Q: The target is a bacterial MmcQ/YjbR family DNA-binding protein.

Target sequence: MATRKLSLATIRRTVSALPGVEEGTSYGTPAWRYKGKLLARLHQDGRSVVLKVGNETRDHLLQAGSDTFFITDHYVSYPMVLARVDRLSAVDLKKLLLRAIETTQR

Starting nanobody, numbered sequentially: QVQLQESGGGLVQAGGSLRLSCAASGNLSGIGLEGWYRQAPGKEREFVAGIYNDDVTFYADSVKGRFTISRDNAKNTVYLQMNSLKPEDTAVYYCAVYLVISPRTGSYKPYWGQGTQVTVSS

Predicted structure:
Amino acid sequence: MATRKLSLATIRRTVSALPGVEEGTSYGTPAWRYKGKLLARLHQDGRSVVLKVGNETRDHLLQAGSDTFFITDHYVSYPMVLARVDRLSAVDLKKLLLRAIETTQR
Amino acid sequence: QVQLQESGGGLVQAGGSLRLSCAASGNLSGIGLEGWYRQAPGKEREFVAGIYNDDVTFYADSVKGRFTISRDNAKNTVYLQMNSLKPEDTAVYYCAVYLVISPRTGSYKPYWGQGTQVTVSS
């Protein structure tokens, strides 16, 4: 059985279900905020999600050598990482965002 | 290498409806996201509605429940059905497509139409 890819619709459902997270838009795409601060957004490429995970977590994810996480020139100066939807699991997405929410509360 | 042409704008009374069309031509491979934006005189261009290539749709809060974005892939055309129009909806409406330049890096380029005027009288 082939591994089920996450869809944009599934990502929307997963992120919107997190406690205290509100869906809106940012730069013409769906975006999610926690206490008014950006947490995540869908990317304009139609195949990636942008996650505000902080510089330490971003650097760790990029250094791990996974095909899942990457960065574009636009985001080099931001505490954000991009993830390919077709390589990201809902479980990992939820874990990353719950950690990001916890860090943002500090 | 993508050209967009909006049509369907005009003058309409408050409470009325219009349907905008955005016909695309040129090299359309690699489009991930299509959308509608608007710009009223003296204001910045603002997002209205978007549709991804897998048909996930989303809207600005100001138009939710009144506007519907849709796509006809056979005609390479995106539509914006605008119902319950208000004077505040008066603007030039632009369609946009986001062409993925590099799937590896996620780089993209936006292409814009020329715009179509929508004027809603009170």

A: All structures and effects on binding here are computed estimates, not measurements.

Q: What do T57I and Y98I do to the nanobody?

A: They are predicted to impair binding greatly. Originally, the backbone of Thr57 in CDR2 hydrogen-bonds to target Arg12, and Tyr98 in CDR3 rests against target Gln44. The candidate has no reliable placement, so neither change can be singled out.

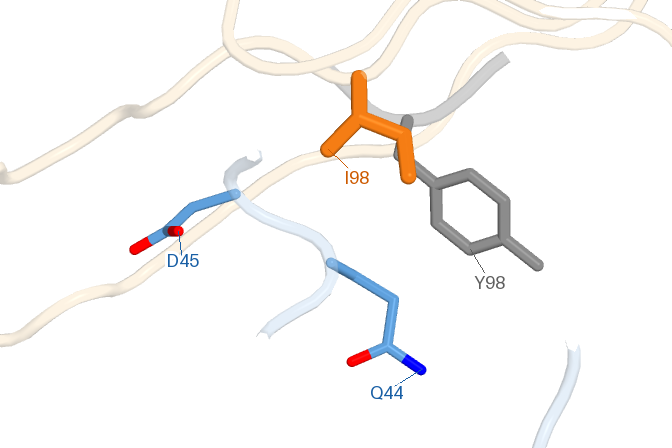
Y98I near target Gln44 and Asp45, with the old side chain gray, the new one orange and target residues blue. Dashes in these pictures mark polar contacts in a single prediction; the text counts only contacts that most of the models share.

Q: And L33H with G106F?

A: This is a much poorer predicted binder, with an uncertain pose. Leu33 in CDR1 normally contacts target Gln44, while Gly106 in CDR3 grazes target His43, Asp45 and Phe70. A ring may be too bulky there.

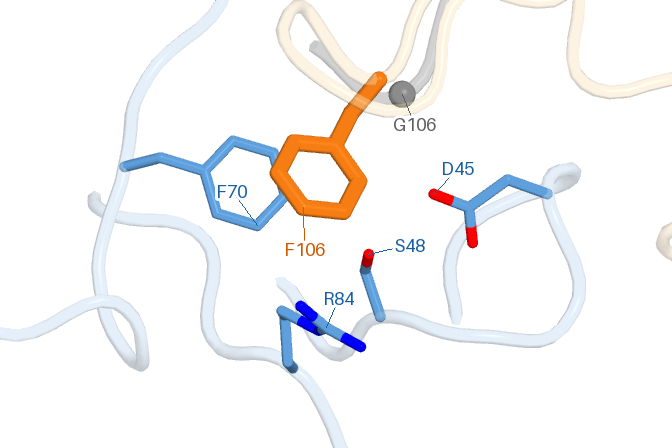
G106F with target Asp45, Ser48, Phe70 and Arg84.

Q: What about L33N and V56F?

A: The pair is predicted to improve binding and becomes the incumbent. Asn33 keeps leucine's contact with target Gln44 and adds hydrogen bonds to it and to target Gly28's backbone. Phe56 extends valine's contacts with target Leu8 and Ala9 to Arg12, Pro30 and Leu42, plausibly covering this largely nonpolar patch better. Binder Asp54 loses contact with Leu8.

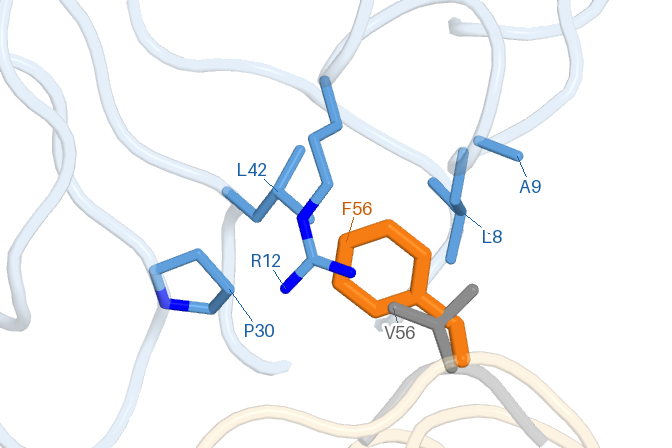
V56F with target Leu8, Ala9, Arg12, Pro30 and Leu42.

Q: How do Y52R and P103V fare?

A: They are computed to be highly unfavorable, leaving no dependable pose. The incumbent's Tyr52 lies against target Leu8, Pro30, Leu42 and Gly46 and hydrogen-bonds to His43's backbone; Pro103 only brushes target Arg47 and Arg84. Putting a charge in tyrosine's greasy surroundings seems the likelier problem.

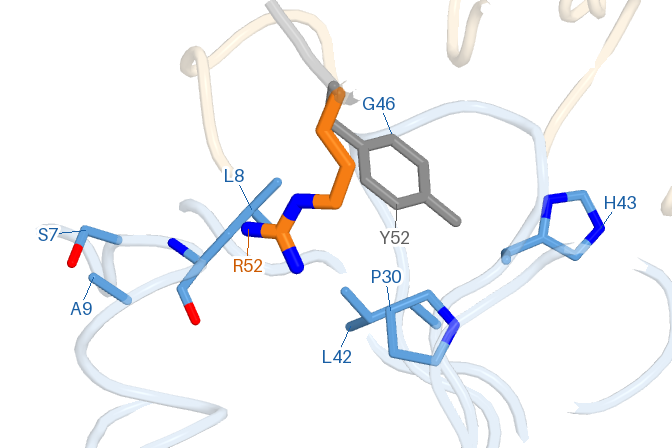
Y52R laid onto the incumbent's pose, near target Leu8, Pro30, Leu42 and His43.

Q: Suppose the changes are F56Y and F58D?

A: The predicted effect is strongly deleterious, and the pose becomes uncertain. Tyr56 adds a hydroxyl at the Leu8 patch, while Asp58 replaces a ring lying along target Gly28, Thr29 and Pro30. A small carboxylate would probably cover that stretch poorly.

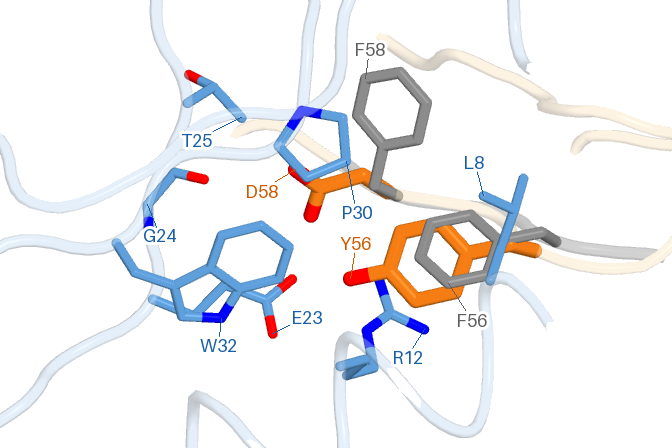
F56Y and F58D laid onto the incumbent's pose, near target Leu8, Arg12, Glu23 and Pro30.

Q: What happens with Y52F, F56L, F58I and Y98R?

A: Together they make a far poorer predicted binder, with no trustworthy placement. The nanobody gives up the hydroxyl suited to bonding with target His43, both rings beside target Pro30, and the ring against target Gln44. Their separate costs are unknown.

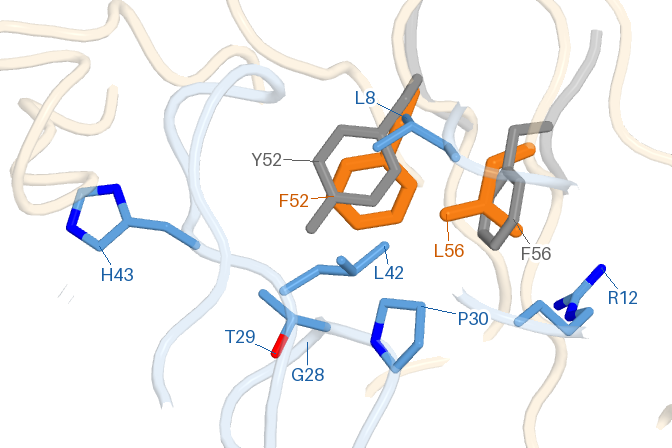
Y52F and F56L laid onto the incumbent's pose, near target Leu8, Pro30, Leu42 and His43.

Q: And N33Y, Y52L, V100I and Y108N?

A: These are predicted to impair binding severely, without a settled pose. All alter residues facing one target loop: Asn33 bonds to Gln44, Tyr52 to His43, Val100 touches Asp45, and Tyr108 meets His43 and Gln44. Reshaping so much may spoil the fit.

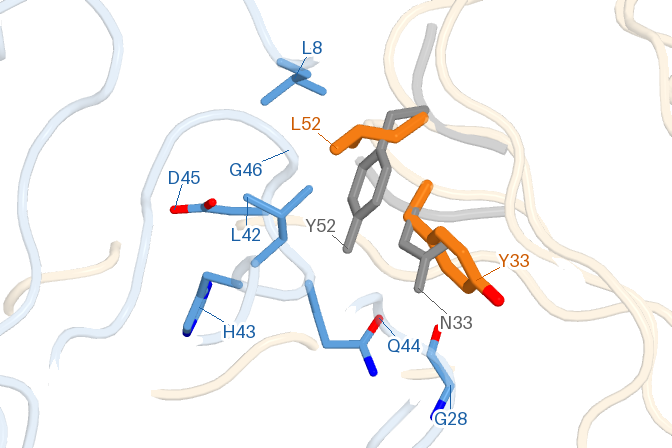
Y52L and N33Y laid onto the incumbent's pose, near target His43, Gln44, Asp45 and Gly46.

Q: How about N33M, F56Y, F58Y and G106A?

A: The set is computed to be unfavorable. Both tyrosines keep the phenylalanines' contacts, Tyr56 adding a hydrogen bond to target Arg12 and Tyr58 one to target Gly28's backbone. Ala106 reaches target Phe70, and binder Asp54 regains Leu8. However, Met33 touches Gln44 without asparagine's hydrogen bonds, which may outweigh the gains.

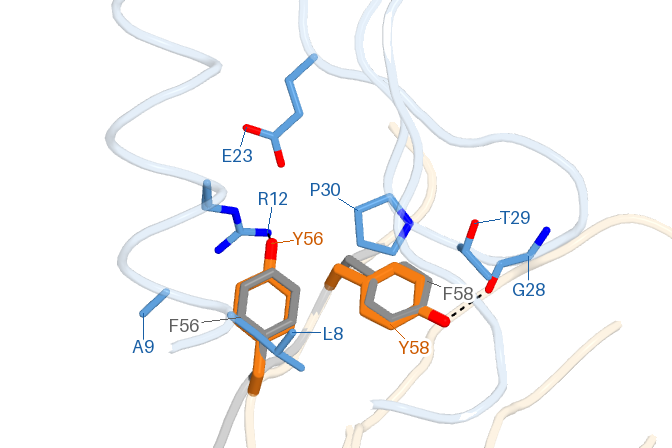
F56Y and F58Y with target Leu8, Arg12, Gly28 and Pro30.

Q: What do N33D and T57Y do?

A: They are predicted to be very deleterious, and the placement is unreliable. Aspartate cannot donate side-chain hydrogen bonds as Asn33 can, and brings negative charge near target Asp45. Tyr57 also adds bulk where the backbone bonds to target Arg12, so either could be responsible.

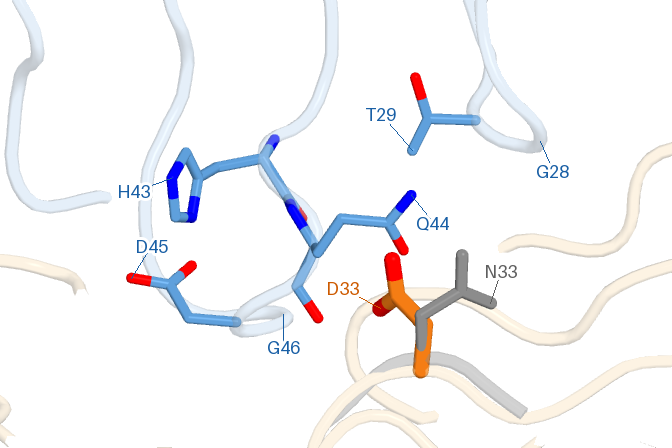
N33D laid onto the incumbent's pose, near target Gly28, Gln44 and Asp45.

Q: And N33G with Y108A?

A: This candidate is a poorer predicted binder. Gly33 retains only the backbone bond with target Gln44, losing the link to Gly28. Ala108 touches target Asp45 instead of His43 and Gln44. Shrinking both side chains presumably leaves that loop less supported.

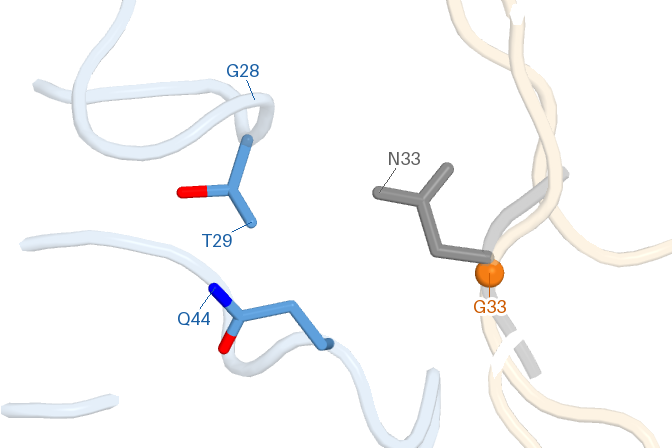
N33G with target Gly28, Thr29 and Gln44.

Q: What about Y98F and G106A?

A: The combination is predicted to be beneficial, and both carry forward. Phe98 keeps the contact with target Gln44, suggesting the hydroxyl is dispensable. Where Gly106 merely grazed target His43, alanine's methyl meets target Phe70, a plausible hydrophobic gain.

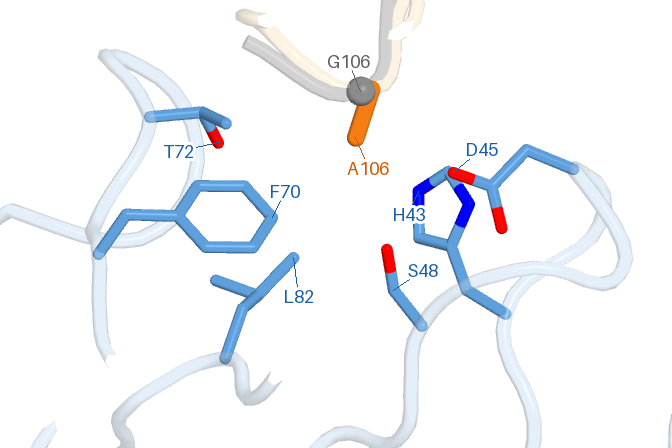
G106A with target His43, Asp45, Phe70 and Leu82.

Q: How do G30S, I31L, F56T and R104K compare?

A: They are computed to be strongly unfavorable. Thr56 keeps only Leu8 of the target patch that phenylalanine covered, probably the main cost. Ser30 and Leu31 lose faint contacts with target Arg47, while Lys104 preserves the backbone bond to target Arg84. Binder Asn33 loses Gly28 and bonds differently to Gln44, and Asp54 touches Leu8 again.

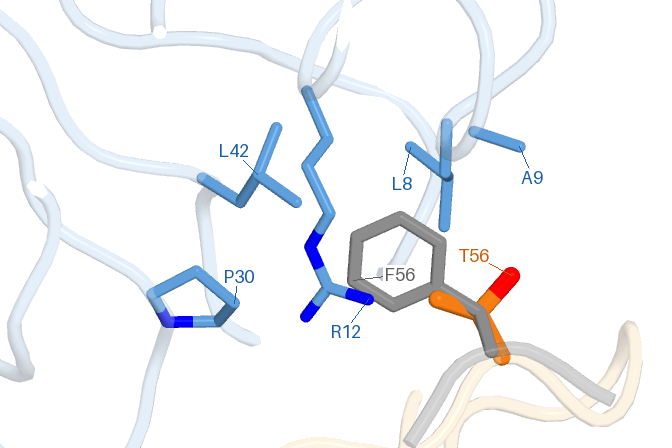
F56T with target Leu8, Ala9, Arg12, Pro30 and Leu42.

Q: And D54T with Y59I in CDR2?

A: Binding is predicted to be greatly impaired, with no credible pose. The incumbent's Asp54 has no persistent target contact and Tyr59 only skims target Thr25, so the contacts do not explain this.

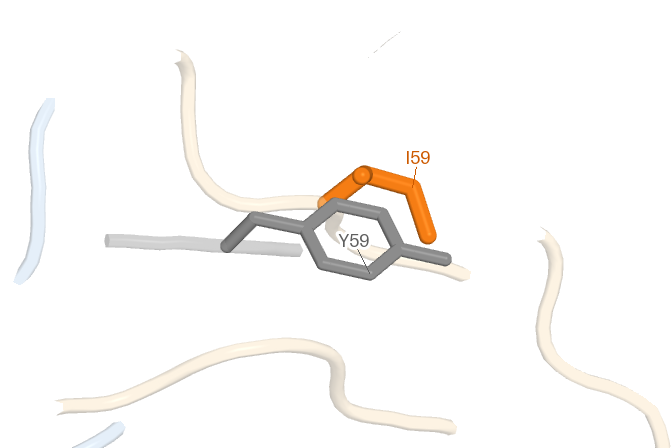
Y59I, with no target residue close enough to draw.

Q: What follows from G30N, I31V, P103V and S107K?

A: The result is a better predicted binder and the new incumbent. Asn30 hydrogen-bonds to target Arg47, which glycine hardly reached. Val103 also leans against Arg47 and keeps proline's backbone bond to target Arg84. Val31 still only grazes Arg47, Lys107 makes no lasting contact, and Asn33 loses its packing against target Gln44. Engaging Arg47 may explain the gain, though no change is isolated.

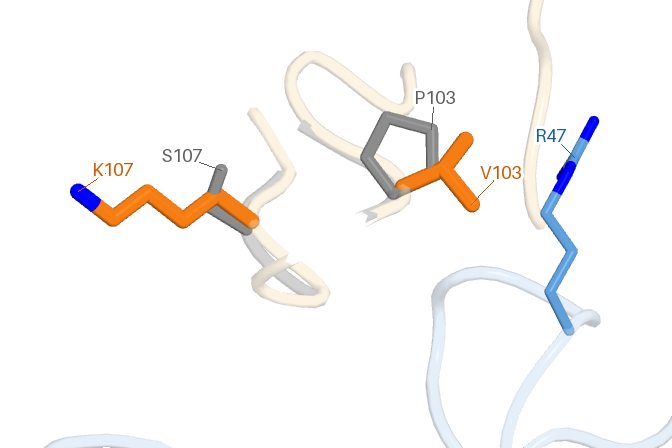
P103V and S107K with target Arg47.

Q: What about G32S and F58M?

A: They are computed to be very unfavorable, leaving the pose unresolved. Gly32 skirts the target loop from Gln44 to Arg47, where even serine might crowd. Flexible methionine may also cover target Gly28, Thr29 and Pro30 less well than a flat ring.

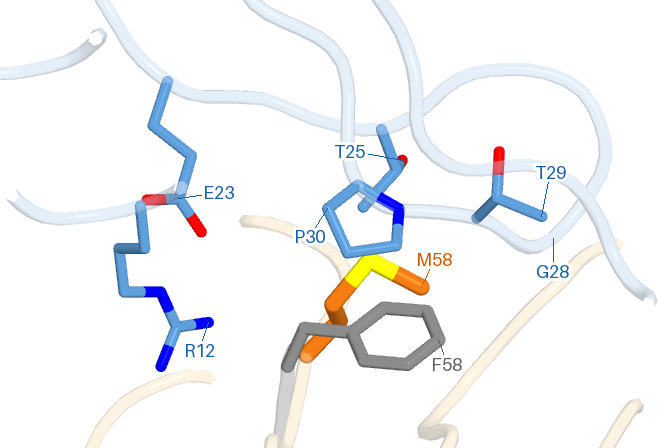
F58M laid onto the incumbent's pose, near target Thr25, Gly28, Thr29 and Pro30.

Q: And N33L with F56D?

A: The pair is predicted to be severely deleterious, with no convincing placement. Asn33 had a backbone bond with target Gln44, but leucine is compatible with the starting pose. Suspicion therefore falls on Asp56, which swaps a ring for a charge beside target Leu8, Pro30 and Leu42.

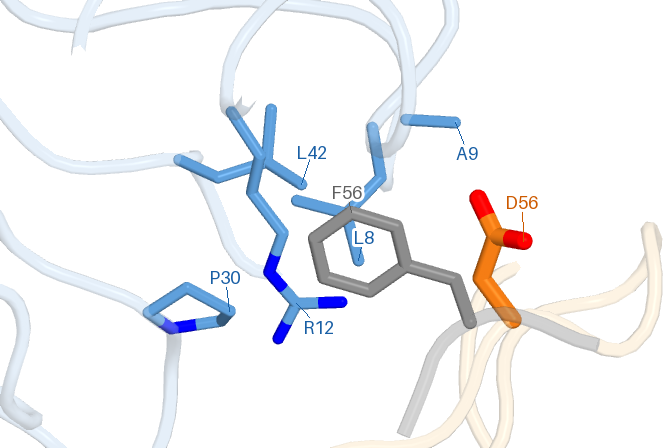
F56D with target Leu8, Ala9, Arg12, Pro30 and Leu42.

Q: Which design is best overall?

A: The incumbent carrying G30N, I31V, L33N, V56F, Y98F, P103V, G106A and S107K is a far better predicted binder than the start, with a confidently modelled interface.

Its sequence: QVQLQESGGGLVQAGGSLRLSCAASGNLSNVGNEGWYRQAPGKEREFVAGIYNDDFTFYADSVKGRFTISRDNAKNTVYLQMNSLKPEDTAVYYCAVFLVISVRTAKYKPYWGQGTQVTVSS

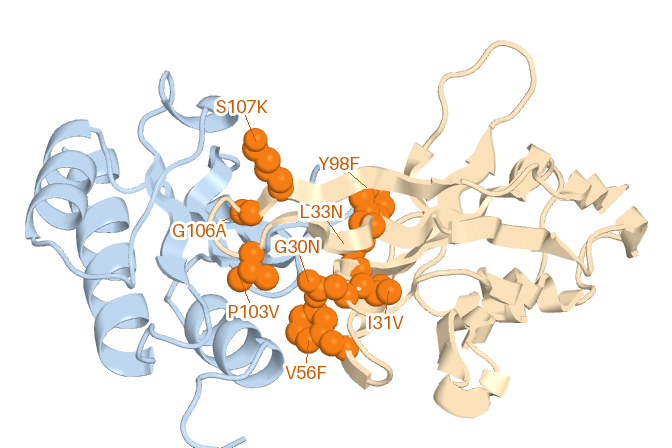
The final complex, target pale blue and binder pale orange, with changed side chains as orange spheres.

Q: What does this target want from a binder?

A: The predictions favor aromatic cover around target Leu8, Leu42 and Gly28 to Pro30, supplied by binder Tyr52, Phe56, Phe58 and framework Phe47. Along the target's His43 to Arg47 loop, they favor rings at binder positions 98 and 108, valines at 100 and 103, and asparagines at 30 and 33, although Asn33 ultimately keeps only its backbone bond. A small Ala106 suits target Phe70, and backbone bonds hold target Arg12 and Arg84.

They disfavor candidates with charged or smaller nonaromatic residues at binder positions 52, 56 and 58, or rings at 33 and 106. Since changes always come in groups, these individual preferences remain inferences.